The target was a DUF126 domain-containing protein from an Acidimicrobiia bacterium.

Target sequence: MVRYGSTPIIPGEAQGSSLVLDQPLSWWGGVDPVTGTVIDRNHPRRGTCLTGRILILPHGRGSSGGSAVLAESMRLQTAPSALILREVDPILVVGVAAGMELYENTTCPLLVADSVYHRLSTNRPTRVYRDGTIEQS

Starting minibinder sequence: SKEKILEEIFKYFLENIYEFGLEVLKIFFKLLKRFASKGLLKRFYKILEKKDGEPFKFLKKFLKELIEEN

Structure prediction before any mutation:
């Protein structure tokens, strides 16, 4: 078990299997909120389901439309269980905030982990804590 | 730090307010009320006081009301 620190922008607890994306992902046009899958034809993870994963990615990509798609994914319960970003991404922050504001009992903790990002492994049991601790088995 | 990241987000949306609209900043301020210090919200209010125009007038009022809520 290994522990890492991060900056919790949207604090919370979550656990799931990790999924590391090596490239940015746009929720607008790149994620299907009904199925929770990556549908961007040019993304290496096309066809992968994000639902319930601890998703690790460098940042999102695109416009404020991505905020709406992420919020809809939260409503439909197809969103990742948490987001760990290399860099701050205002669109994803607002997407989660919108989902939490509009839909009761929804959350998606969002952490920024620039120094730790490269040390996180995919397909591993992973837990995040309110203080920004990331625990990976 | 967390406050520095939150300031970067604030400035990003403020600099692009005509592109994104003011609803994005309203949502962001509600997030800050839940998870950030009152001092940070007051600092952002002071930044808005220096801005002219209709979107900033509305945002100043909205943020002031959020700061004054329980």

All structures and all judgments of binding were computed, and none was measured.

The first step was I9L/R34N. Binder Ile9, in helix 1, lay against target Val88, Pro90 and Val93, while Arg34, in helix 2, only grazed target Met100. The predictions indicated that these mutations would severely compromise binding relative to the parent, the best design so far. The variant could not be placed reliably on the target. Leucine's different branching may have fitted the nonpolar patch poorly, but neither mutation was tested alone.

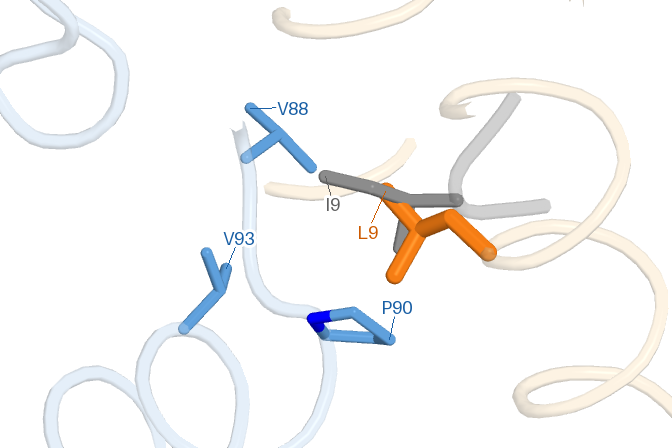
I9L beside target Val88, Pro90 and Val93, with the old side chain gray, the new one orange and target residues blue. Here and below, any dashes link polar atoms that lie close in one sampled model; the text counts only contacts that most of the models share.

Next, I27V shortened a helix 2 side chain that rested on target Ala97 and Ala98. The computed outcome was strongly negative for binding, and no dependable binding mode emerged. Alanines offer little protruding surface, so the starting design may have relied on isoleucine's extra reach.

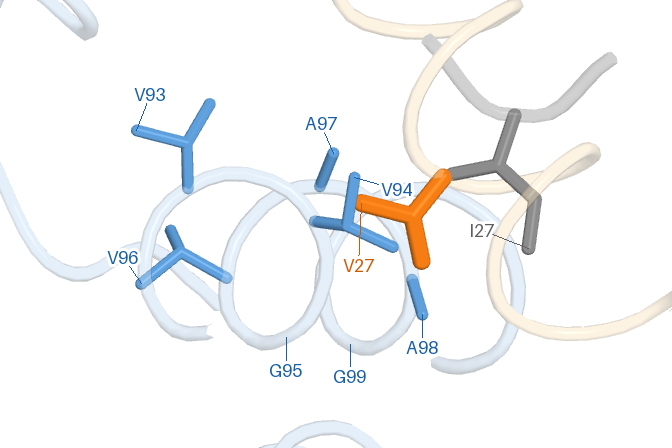
I27V, overlaid on the parent's pose, near target Val94, Ala97 and Ala98.

K2I replaced a helix 1 lysine that brushed target Thr7, Pro8 and Ile9. Following this mutation, the target was expected to be bound far worse than by the parent. The binder's position became uncertain, a result that such light contacts did not explain.

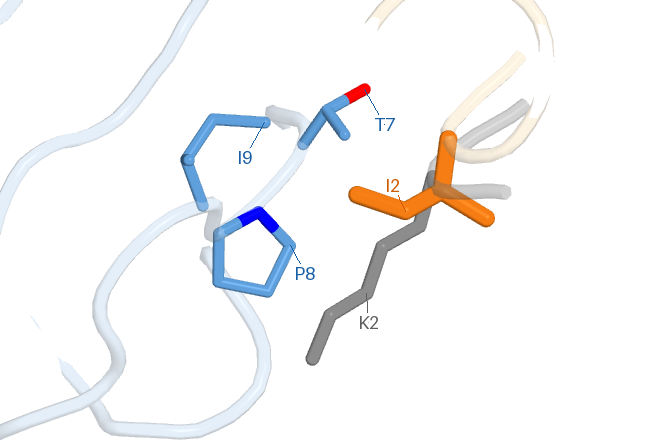
K2I beside target Thr7, Pro8 and Ile9.

In L6Q/K30F, binder Leu6 had marginal contact with target Ile9, and Lys30 formed a salt bridge with target Glu101. The variant was predicted to be a much weaker binder and had no well-defined pose. Phenylalanine cannot pair with a carboxylate, which offered one explanation, although the polar glutamine may also have contributed.

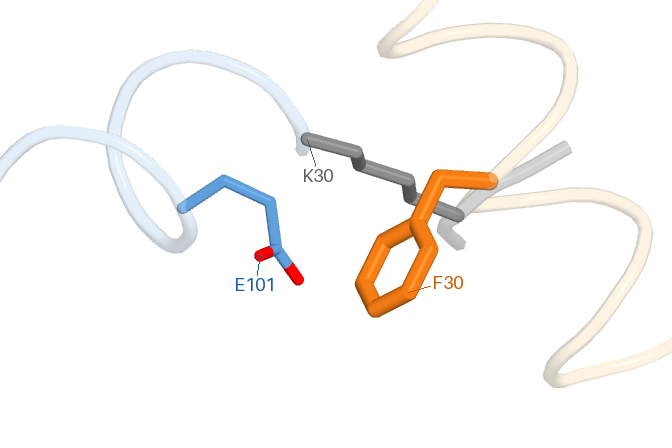
K30F beside target Glu101.

L6Q/R34Y combined the same glutamine, in place of the leucine near target Ile9, with a tyrosine replacing the arginine that skimmed target Met100. The modelled effect on binding was highly unfavorable, again without a trustworthy complex. The recurrence of L6Q cast suspicion on it but did not isolate it.

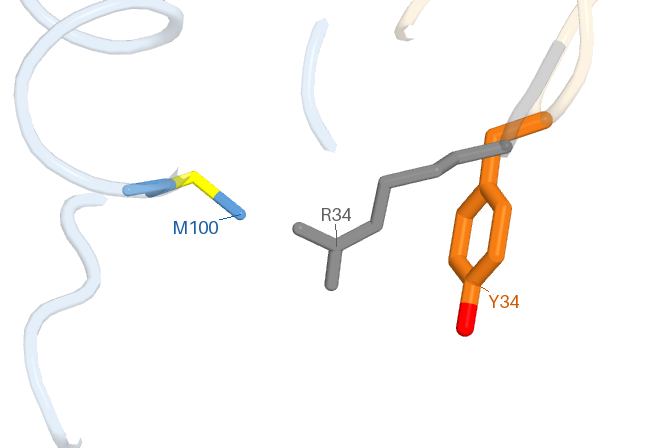
R34Y beside target Met100.

F35L removed a helix 2 aromatic ring that sat against target Pro11 and Met100. This variant was predicted to associate far less readily than the parent, and its placement was unresolved. Proline and methionine both pair well with aromatic faces, which leucine presumably could not imitate.

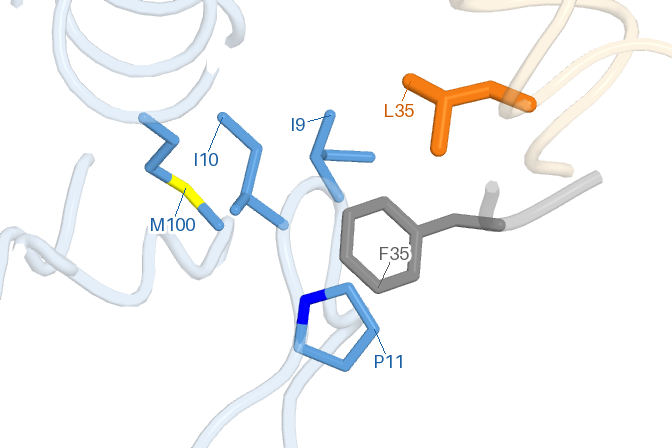
F35L among target Ile9, Ile10, Pro11 and Met100.

Y12Q exchanged the helix 1 tyrosine lying on target Pro90 for a flexible amide. By prediction, the exchange would greatly impair binding. No reliable pose remained, possibly because glutamine offered the proline no broad nonpolar face.

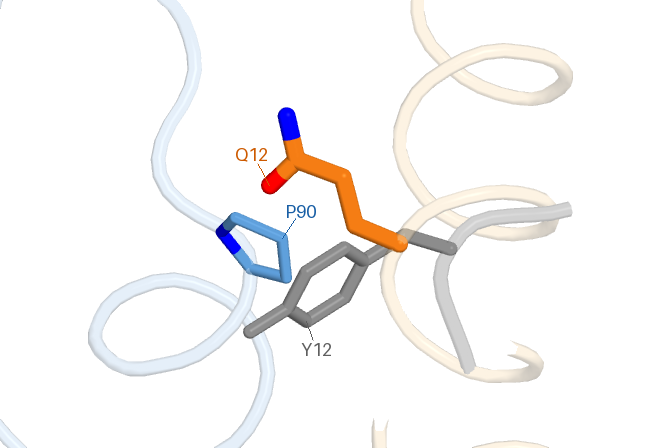
Y12Q beside target Pro90.

I27N returned to the binder isoleucine covering target Ala97 and Ala98. Computed against the parent, the outcome was sharply negative, with no convincing docked arrangement. The methyl groups of these alanines could not satisfy an amide's hydrogen-bonding needs, which probably made asparagine costly to bury.

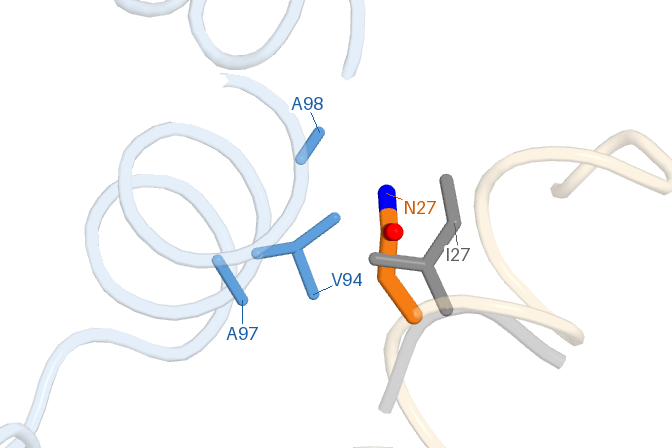
I27N near target Val94, Ala97 and Ala98.

I5Y/F35Y altered both helices. Binder Ile5 contacted target Thr7, Ile9, Val88 and Val112, and Phe35 contacted target Pro11 and Met100. With these mutations, the target was expected to be bound far better, and the variant became the parent. Both tyrosines kept their predecessors' partners, and binder Glu8 came to rest against target Val88. A larger ring at position 5 may have filled its site more completely, though this step could not apportion the credit.

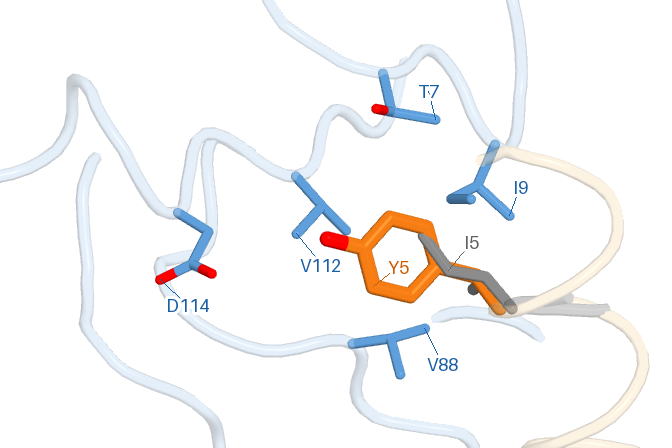
I5Y among target Thr7, Ile9, Val88, Val112 and Asp114.

Y5I then restored isoleucine where the tyrosine met target Thr7, Ile9, Val88 and Val112, leaving binder Tyr35 in place. The revertant was a much weaker predicted binder than the new parent, although it touched the same residues. Tyr5 therefore mattered in this background, probably through how fully it covered the site.

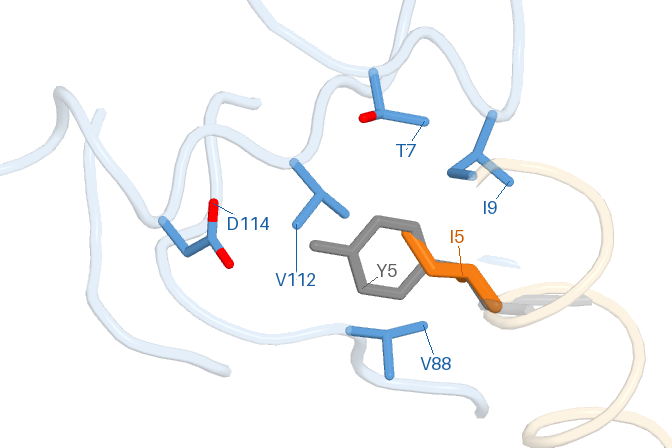
Y5I among target Thr7, Ile9, Val88, Val112 and Asp114.

Y5I/F20I repeated that reversion and also replaced binder Phe20, which leaned on target Ser64 and Ile91. The computed effect was very unfavorable, and this time the pose itself was in doubt. Since Y5I was damaging alone, the cost of F20I could not be established.

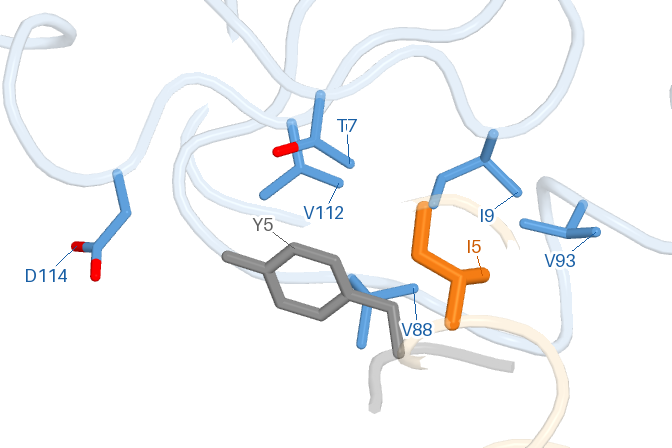
Y5I, overlaid on the parent's pose, near target Thr7, Ile9, Val88 and Val112.

F20Q changed only that helix 1 ring beside target Ser64 and Ile91. The variant was expected to associate much less readily than the parent. Gln20 left target Ile91 and retained just a slight touch on Ser64. Binder Lys2 settled against target Ile9, but Phe13 lost target Ile91 and Tyr35 lost target Met100, suggesting that the ring had helped seat the whole binder.

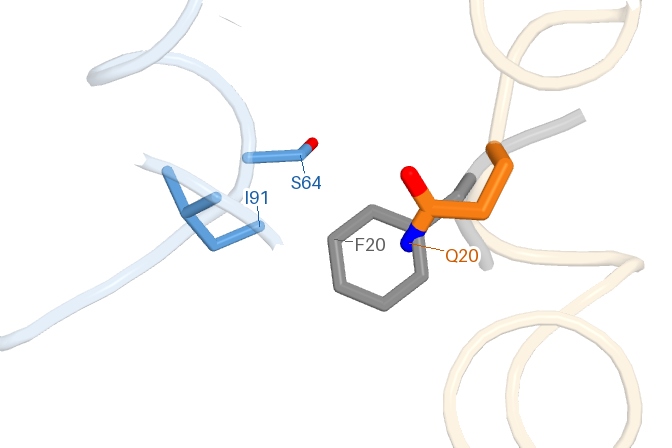
F20Q beside target Ser64 and Ile91.

I27L/Y35E changed the binder isoleucine over target Ala97 and Ala98 and the tyrosine against target Pro11 and Met100. According to the model, binding would suffer badly. Leu27 shifted to target Ala98 and Glu101, while Glu35 kept Pro11 but lost Met100. Binder Lys2 gained a hydrogen bond to the backbone of target Pro8, which apparently did not make up for the lost nonpolar coverage. Either mutation could have been responsible.

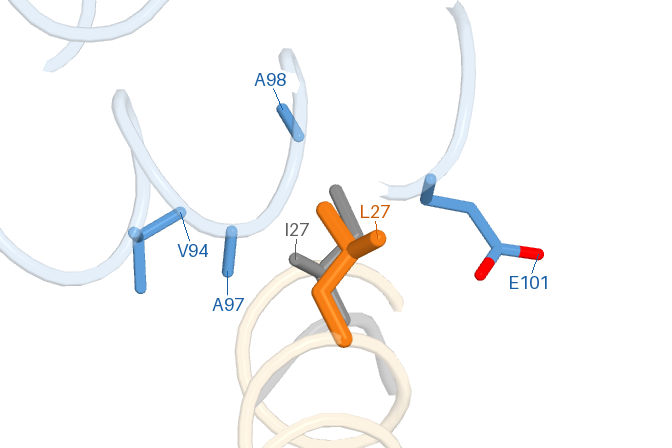
I27L near target Val94, Ala97, Ala98 and Glu101.

F13M replaced a helix 1 ring spanning target Pro90, Ile91 and Val94. The computed result was strongly negative for binding. Met13 reached only Val94, binder Lys30 lost target Glu101, and the backbone of binder Glu19 formed a hydrogen bond to target Ser64. Hydrophobicity alone seemed insufficient, as a narrow chain covered less of this patch than a ring.

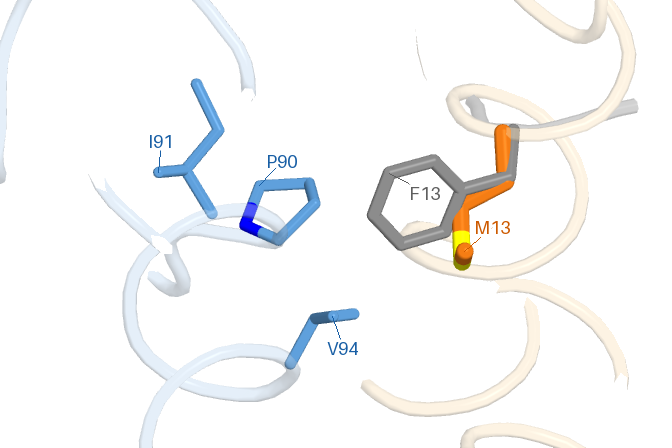
F13M beside target Pro90, Ile91 and Val94.

E8D/Y12I shortened the binder glutamate against target Val88 and removed the ring over target Pro90. Afterwards, the target was predicted to be bound far worse, with no credible pose. The result resembled that of Y12Q and fitted a need for an aromatic residue, but aspartate's shorter reach was another possible cause.

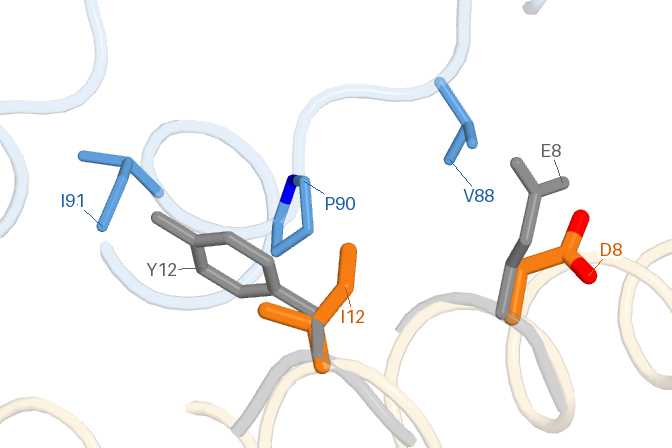
Y12I and E8D, overlaid on the parent's pose, near target Val88, Pro90 and Ile91.

In I27K/F28L, binder Ile27 lay over target Ala97 and Ala98, and Phe28 just reached target Val94. The double mutant was modelled as a far weaker binder and could not be positioned with confidence. Placing a charge over the alanines was a plausible cause, though inseparable from the loss of the neighboring ring.

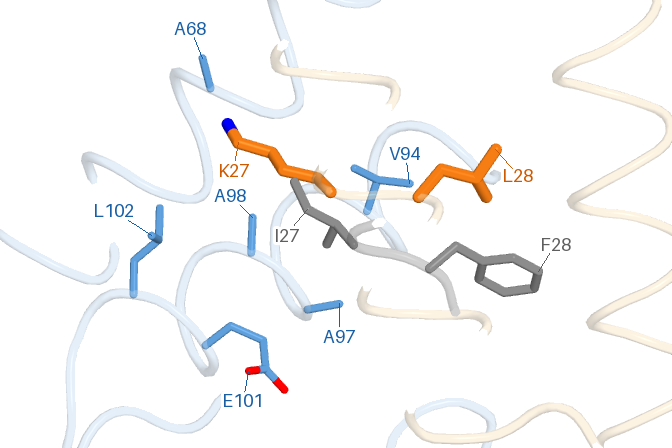
I27K and F28L, overlaid on the parent's pose, near target Val94, Ala97, Ala98 and Glu101.

K2A/Y45L trimmed the binder lysine now resting on target Thr7 and replaced a helix 3 tyrosine with no persistent target contact. The predicted effect was markedly unfavorable. Ala2 only brushed Thr7, Leu45 stayed clear of the target, and binder Tyr5 gained a hydrogen bond to target Asp114. These small changes did not account for so large a loss, and Tyr45 may have supported the binder's own fold.

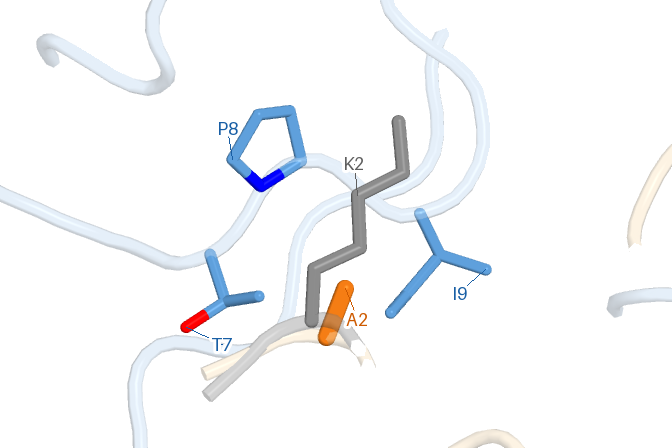
K2A beside target Thr7, Pro8 and Ile9.

L6Y enlarged the helix 1 leucine that had only glancing contact with target Ile9. The variant was predicted to associate more readily than the parent and replaced it. Tyr6 lay against target Ile9 and formed a hydrogen bond to its backbone, while binder Phe28 gained contact with target Val93. Tyrosine probably suited this strand because it combined a nonpolar ring with a hydroxyl able to engage the main chain.

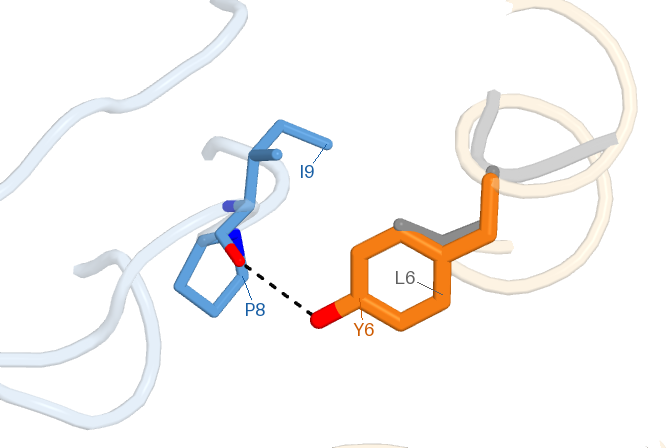
L6Y beside target Pro8 and Ile9.

Y12F/I27V removed the hydroxyl from the binder ring on target Pro90 and shortened the isoleucine on target Ala97 and Ala98. Predicted binding was essentially unchanged, and the parent was retained. Both new residues kept the same partners, suggesting that the ring mattered more than the hydroxyl at position 12. I27V alone had been very damaging in the starting design, so the added tyrosines may have made the interface more forgiving, or Y12F may have compensated.

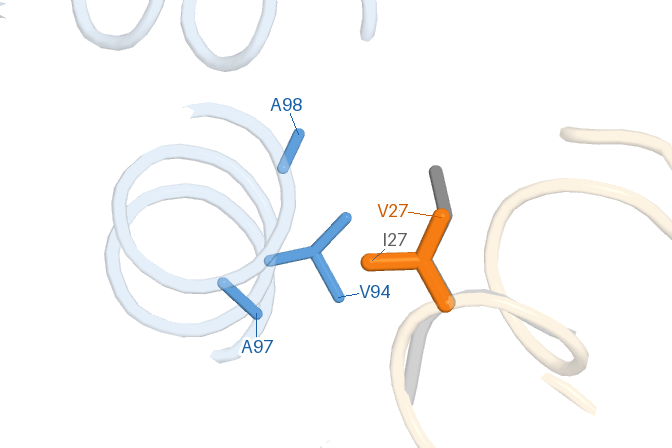
I27V near target Val94, Ala97 and Ala98.

The best design overall carried I5Y/L6Y/F35Y. Its interface was modelled with confidence, and its predicted binding was far better than that of the starting design.

Final sequence: SKEKYYEEIFKYFLENIYEFGLEVLKIFFKLLKRYASKGLLKRFYKILEKKDGEPFKFLKKFLKELIEEN

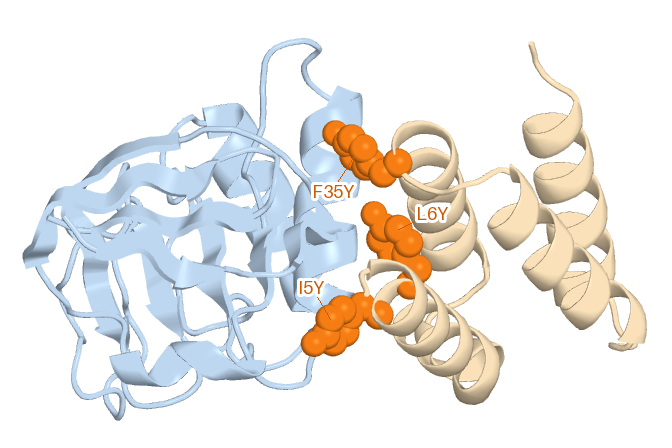
The final complex, with the target pale blue, the binder pale orange and the side chains that differ from the start as orange spheres.

The predictions favored a largely nonpolar, aromatic-rich face on binder helices 1 and 2. They preferred tyrosine at position 5, against target Thr7, Ile9, Val88 and Val112, and at position 6, where it could hydrogen-bond to the backbone of target Ile9. Rings were also favored at binder positions 12, 13 and 20, covering target Pro90, Ile91, Val94 and Ser64, and at position 35, against target Pro11 and Met100, although the advantage of tyrosine over phenylalanine there was never isolated. Target Ala97 and Ala98 were best matched by a β-branched hydrophobic residue at binder position 27, with isoleucine the safer choice.

On less direct evidence, the predictions supported keeping binder Ile9 on target Val88, Pro90 and Val93, and the lysines at positions 2 and 30 near target Thr7 and Glu101. Binder Val24 and Leu31 added nonpolar contacts but were never varied. The predictions disfavored replacing interface rings with aliphatic or polar side chains and placing polar groups over the target's alanines, and a new hydrogen bond elsewhere did not rescue variants that had lost nonpolar coverage.